# Fitting a minibinder to a Pedomonas invasion associated locus B family protein

How does a helix hold on to a surface of β-strands and loops? This site, on an invasion associated locus B family protein from Pedomonas, mixes aromatic rings and small nonpolar residues with scattered charges, so a binder must satisfy both shape and polarity. Nothing here is measured in a lab: the structures and the effect of each edit are all computed.

Target sequence: MPHFRALFAPPAPNMVALGLTACALLMAAPTAKAKEAIGAYGDWAAFRDEAEGKCYIVSPPSQTRASARNIRRGAAALSVGVWPGKKIDGQVYAEVGFNMDAGKPVTLKVGSRSFTLLPDGESAWAENGGADETIVGALRRGSTAEVSSTSTRGTQVTDRYSLKGFSAALDAARRACSGKNGAKNGG

Starting binder, 65 residues: MKNYQRLMNYIVENYGIEEMTEEEIKEMIKEIEELIPEEENPKIKDYLFIAEAVFLIQLARLQSQ

The predicted pose of the binder on its target:
Amino acid sequence: MPHFRALFAPPAPNMVALGLTACALLMAAPTAKAKEAIGAYGDWAAFRDEAEGKCYIVSPPSQTRASARNIRRGAAALSVGVWPGKKIDGQVYAEVGFNMDAGKPVTLKVGSRSFTLLPDGESAWAENGGADETIVGALRRGSTAEVSSTSTRGTQVTDRYSLKGFSAALDAARRACSGKNGAKNGG
Amino acid sequence: MKNYQRLMNYIVENYGIEEMTEEEIKEMIKEIEELIPEEENPKIKDYLFIAEAVFLIQLARLQSQ
Repeated sequence: MPHFRALFAPPAPNMVALGLTACALLMAAPTAKAKEAIGAYGDWAAFRDEAEGKCYIVSPPSQTRASARNIRRGAAALSVGVWPGKKIDGQVYAEVGFNMDAGKPVTLKVGSRSFTLLPDGESAWAENGGADETIVGALRRGSTAEVSSTSTRGTQVTDRYSLKGFSAALDAARRACSGKNGAKNGG
Repeated sequence: MKNYQRLMNYIVENYGIEEMTEEEIKEMIKEIEELIPEEENPKIKDYLFIAEAVFLIQLARLQSQ
């Protein structure tokens, strides 16, 4: 059976004997609260990161089209973040798994609507909070979304995302992160 | 020292995530969750979060029948 933990063990040193005085201090791992899953909703997963005070939802592409075969890429996703402490209630971003050509547009299509995302390395972000809000509204009403981008090698890639469960996932993330102390607004 | 690459190679070799059992998926999720706090490269860490989401979505599909 493969043990993924072994994949992260440092390689054994060569035969040169290193004086290893491993006083293993195996205190419990720091209590950084690991990110925890809130749930999956259709084709979307929701997470809470209590240490960072944020929640987010994420979906992998359901289909990909590319202008070239055999593209080396990392994982891709479309995500929406919620950070009450930063007054962010829906920050839209796409991860494409390759370095994007910053001189080429990144487009998010939802039905007949088209939005521009700003590339930064392997991630692309809405221009501002107003754009985020407009895009989230479109995503809640849509059934699919497509992110189109261009790699630094000129390969055009379009990732399609199912929006089944998007609203439910986002609502769950918002509840998880805004249900913390600090609800106020007496009117 | 391409821990993410080895994880992705394992997933690609078994590319039928839909063919994994519920227990295999739960085991994969646990392994990913143990890897995330150890990973210092933020790009690799992001890939691990996305991989976890993929498995969580599939797990939920299996559990709903």

The binder's third helix initially lies across target F47, P60 and the G74–A77 stretch, with salt bridges from binder K43 to target E122 and from binder R61 to target D43. The first two helices touch the target's N-terminal segment. Each design edits the incumbent, the best binder so far.

## F49I/A53F

Once F49I/A53F is made, the predicted interaction is severely undermined. In the incumbent, F49 rests against target K35 and A53 against target F47, both from helix 3. The variant cannot be placed reliably, so its contacts are unknown. A phenylalanine may not fit where a methyl group sat, but the loss of the ring at 49 could also be responsible. Both edits are dropped.

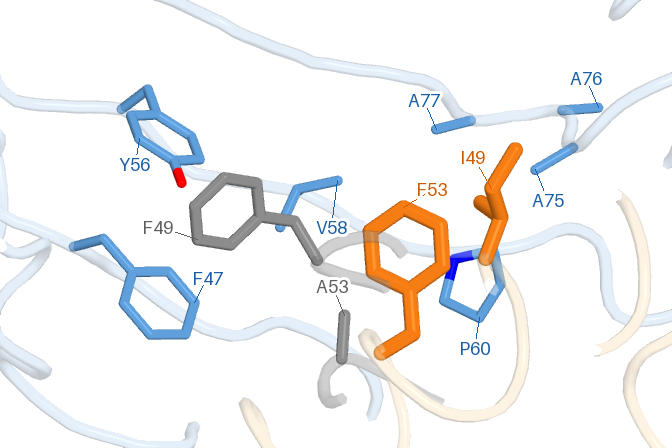
F49I/A53F near target F47, Y56 and V58, with old side chains gray, new ones orange and target residues blue. These views use one predicted model apiece and draw its polar contacts as dashes; the text follows the consensus of the predictions, so the two can differ.

## R6Y/L35V

The R6Y/L35V variant is predicted to engage the target about as strongly as the incumbent. Position 6, in helix 1, has no stable contact with either side chain. In helix 2, the shorter V35 gives up leucine's contact with target F8, and the pose shifts. That contact appears dispensable, and the incumbent stays.

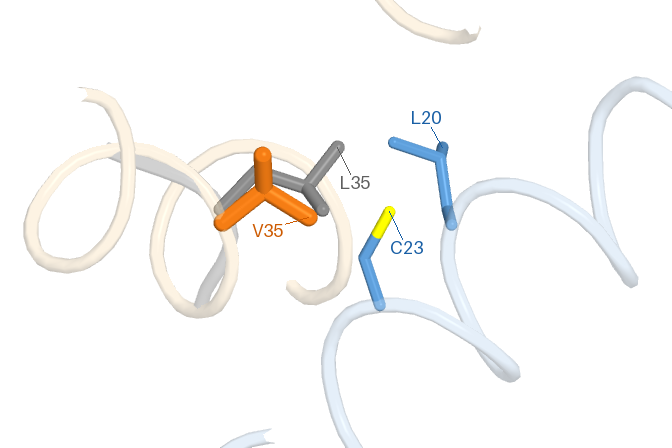
L35V near target L20 and C23, with the old binder overlaid on the new pose.

## E31D/L56E

For E31D/L56E, the computed consequence for complex formation is little difference. E31, in helix 2, only grazes target F4 and R5, and D31 holds no contact. In helix 3, L56 lies against target A37 and F47, whereas E56 merely brushes A37 and A40 in a shifted pose. The contacts do not explain why trading nonpolar packing for a charge is tolerated. Neither edit is kept.

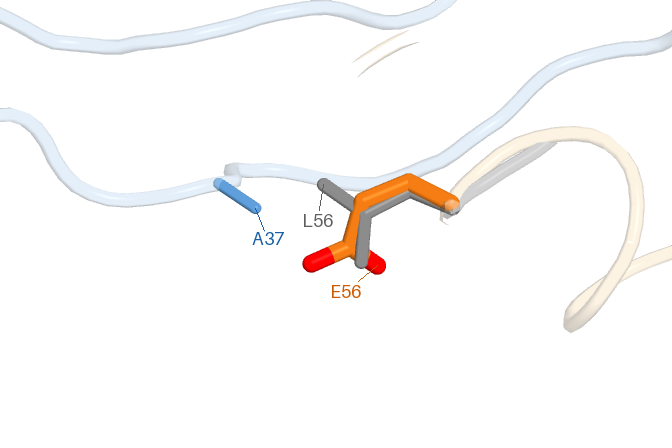
L56E beside target A37, with the old binder superimposed on the new pose.

## E31Y

With E31Y in place, the predicted interaction is essentially preserved. The binder repositions, and the tyrosine finds no lasting partner to replace glutamate's faint contact with target F4 and R5. Neither a shorter acid nor a ring seems to matter here, and E31 remains.

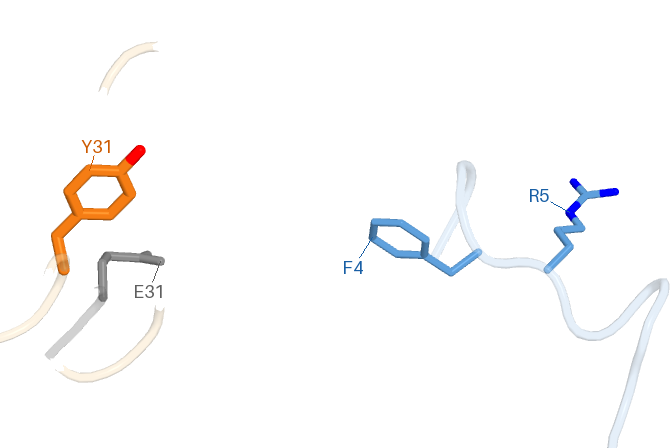
E31Y with target F4 and R5.

## L7M/N14R

The L7M/N14R variant binds about as well as the incumbent in the prediction. M7, in helix 1, loses leucine's contact with target F4, while loop position 14 goes from no contact to lightly touching target P61. As the pose moves, binder I11 picks up target A75, but K43 stops packing against target E122 and L56 leaves target A37. These changes may offset each other. The incumbent stands.

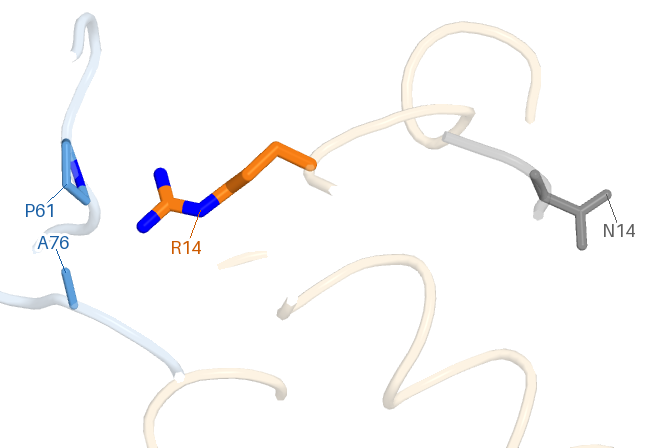
N14R near target P61 and A76, with the old binder laid over the new pose.

## Y47V

Y47V brings a loss in predicted complex formation. Binder Y47, in helix 3, lays its ring on target G74 and A75 and hydrogen-bonds to target E122. Valine keeps none of this, and binder K43 also loses its packing and salt bridge with E122. Tyrosine's reach and hydroxyl probably help organize this whole end of the interface, so Y47 stays.

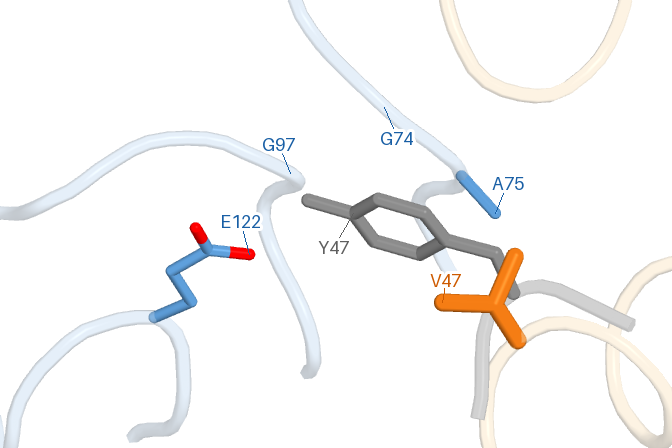
Y47V with target G74, A75, G97 and E122.

## Y47I/I57W

Once Y47I/I57W is made, the modelled interaction is far weaker. No dependable pose emerges to compare with the contacts of Y47, or with I57's packing on target D43, W44 and A45. Isoleucine, like valine, lacks the ring and hydroxyl at 47. Tryptophan may add crowding farther along helix 3, though its share cannot be separated. Both edits are discarded.

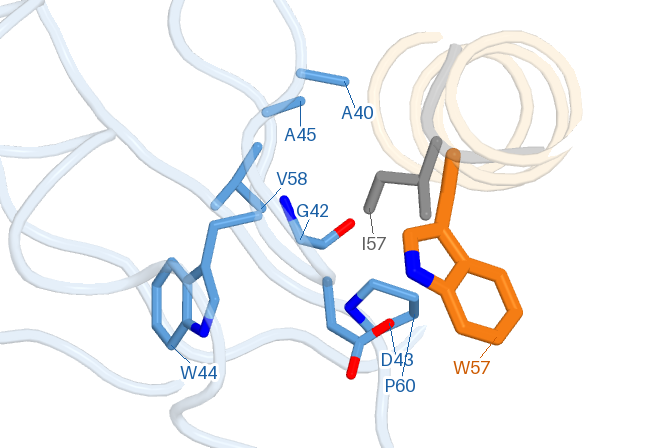
I57W near target D43, W44, A45 and P60, with the variant placed on the earlier design's pose.

## E34K

The E34K variant is expected to engage the target about as strongly as the incumbent. Reversing this helix 2 charge removes a salt bridge to target R5 and shifts the pose, leaving K34 without a regular partner. The bridge evidently adds little, as is common for ion pairs exposed to water. The edit is not carried forward.

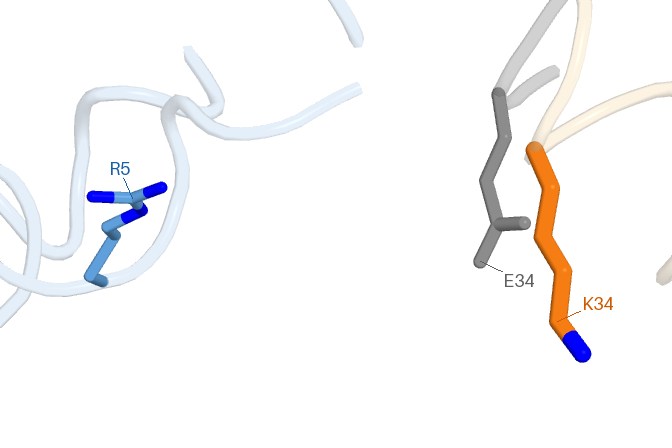
E34K beside target R5.

## K43R/A53G

The computed consequence of K43R/A53G is weaker complex formation. R43 keeps the salt bridge to target E122 but loses lysine's packing against it. Without its methyl group, position 53 goes from resting on target F47 to skimming A45, F47 and V58, and the pose changes. Glycine also tends to destabilize helices. Either edit could be responsible, and neither is retained.

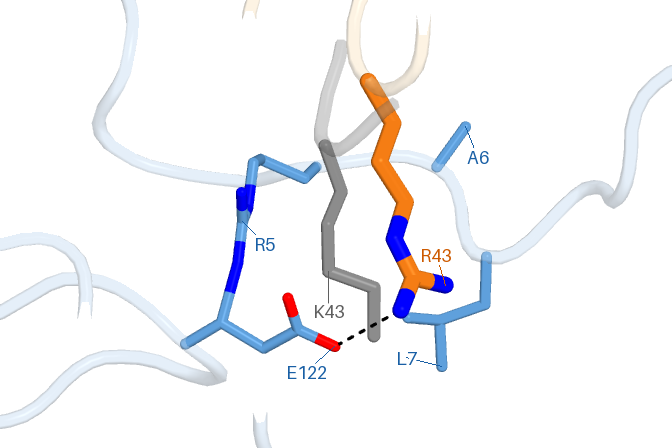
K43R with target E122, R5, A6 and L7.

## F49Y/A60K

Once F49Y/A60K is made, the predicted interaction is strengthened. Y49 keeps a ring against target K35 and adds a hydroxyl. Near the end of helix 3, A60 scarcely reaches target A40, whereas the longer K60 packs against it in a shifted pose. Lysine's methylene groups can supply nonpolar contact while its charge stays in water. The gain belongs to the pair, which becomes the incumbent.

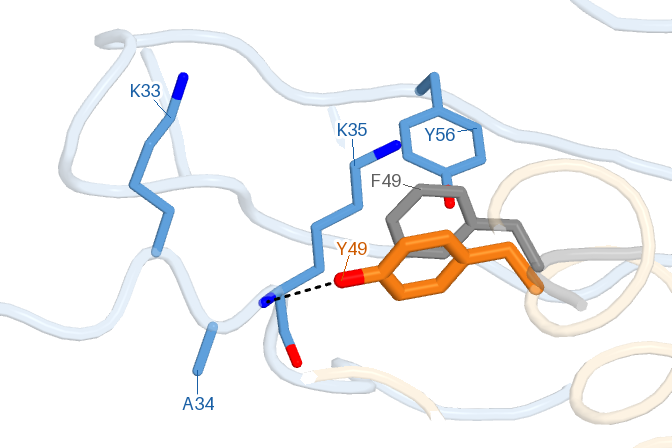
F49Y with target K33, A34, K35 and Y56.

## L56I

The L56I variant is predicted to engage the target less strongly than the incumbent. Both isomers contact target F47, but the pose shifts, and binder V12 loses target R73 while binder I57 loses target P60. Branching close to the backbone may change how the helix seats. Since glutamate was tolerated here in an earlier design, shape is a likelier explanation than a strict need for leucine. L56 stays.

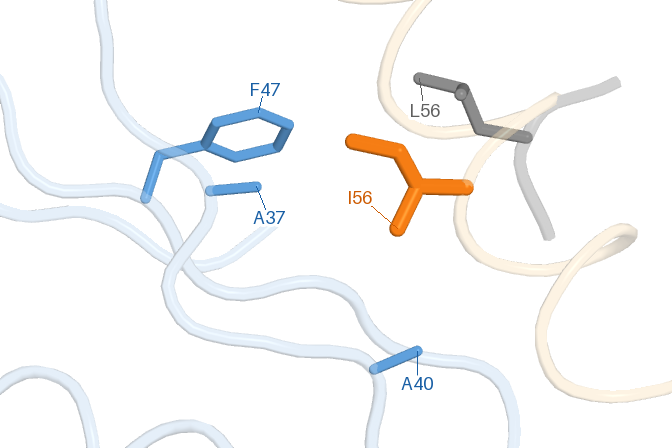
L56I with target A37, A40 and F47.

## V54A

For V54A, the computed result is a gain in complex formation. Alanine still packs on target P60 from helix 3, as valine did. In helix 1, I11 gains target G74 while V12 lets go of target R73. A smaller side chain that favors helices may let the binder settle more comfortably against the proline. V54A joins the incumbent.

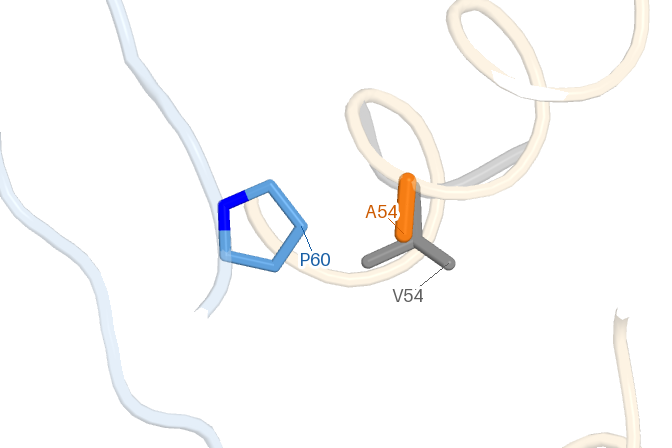
V54A beside target P60.

## Y49D/I57M

With Y49D/I57M, the predicted interaction is badly undermined. In the incumbent, Y49 packs on target K35 and hydrogen-bonds to its backbone. D49 instead forms a salt bridge with K35, and both packs against and hydrogen-bonds to target Y56. M57 keeps target D43 and W44 but exchanges A45 for P60. The pose moves, and binder E52 also pairs with K35.

The new polar contacts may not repay the lost ring and the cost of stripping water from charges, although the flexible methionine could share the blame. The incumbent is unchanged.

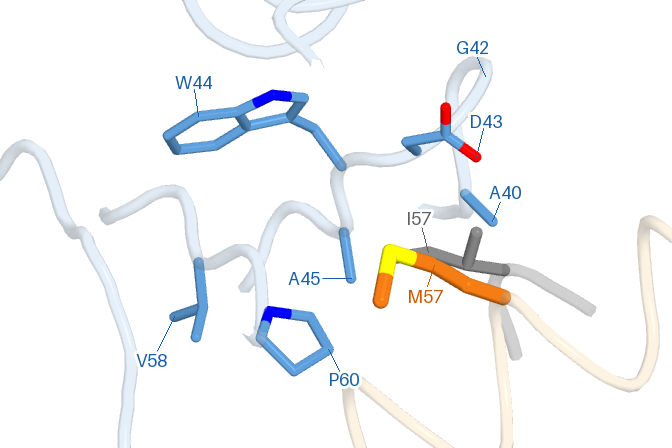
I57M with target D43, W44, A45 and P60.

## K2V/E52L

The K2V/E52L variant is modelled as engaging the target more strongly than the incumbent. Position 2, in helix 1, makes no consistent contact before or after. Position 52, in helix 3, packs on target F47 in both designs, but now offers the ring a hydrocarbon in place of a carboxylate. That makes E52L the likelier contributor, though it is not tested alone. Both edits are kept.

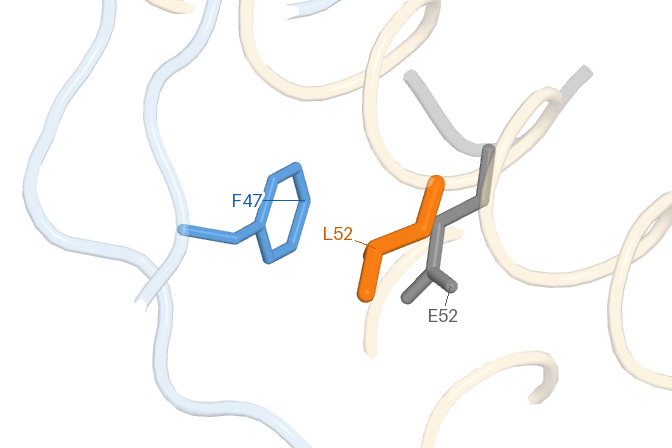
E52L beside target F47.

## M28I

M28I makes little difference to predicted complex formation. Although M28, in helix 2, touched target F4 in the starting design, it has no stable contact in the incumbent, and isoleucine adds none. M28 stays.

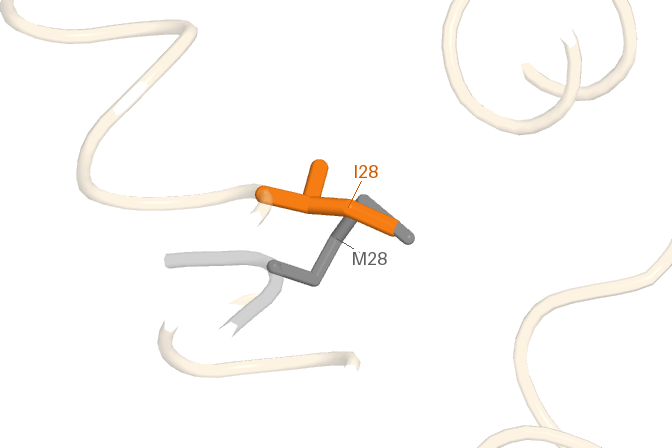
M28I, with no target residue close enough to be drawn.

## What this target wants

The best design carries K2V/F49Y/E52L/V54A/A60K. It is predicted to bind far better than the start, with a confidently modelled interface.

Final binder: MVNYQRLMNYIVENYGIEEMTEEEIKEMIKEIEELIPEEENPKIKDYLYIALAAFLIQLKRLQSQ

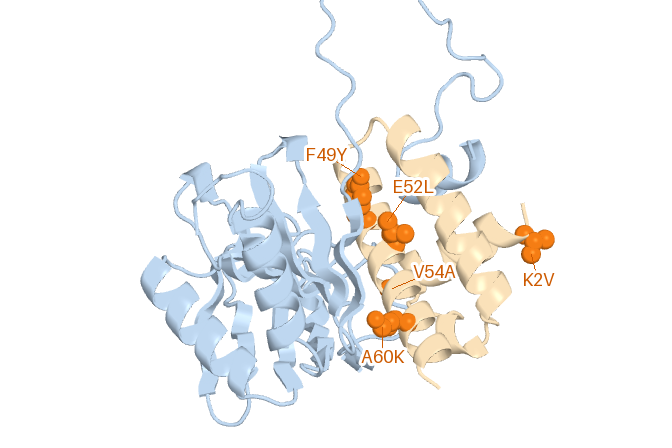
The final complex, with the target pale blue, the binder pale orange and side chains that differ from the start as orange spheres.

The predictions favor an interface carried by binder helix 3, helped by I11 on target G74 and A75. At one end, they favor tyrosine at 47 and lysine at 43, both engaging target E122. In the middle, L52, A53 and L56 give target F47 a nonpolar partner, I50 covers target A75, A77 and E95, and a small alanine at 54 meets target P60. Y49 supplies a ring and a hydrogen bond to target K35. At the far end, I57 lies on target D43–A45, K60 reaches target A40 and R61 pairs with target D43. Binder D46 still sits near the like charge of target E95, and no design tests it.

The predictions argue against valine at 47 and isoleucine at 56. With less certainty, because these edits come in pairs, they disfavor losing the ring at 49, replacing Y47 with isoleucine or K43 with arginine, putting phenylalanine or glycine at 53, and putting tryptophan or methionine at 57. Contacts with the target's N-terminal segment appear expendable, and extra salt bridges are no guarantee of stronger predicted binding.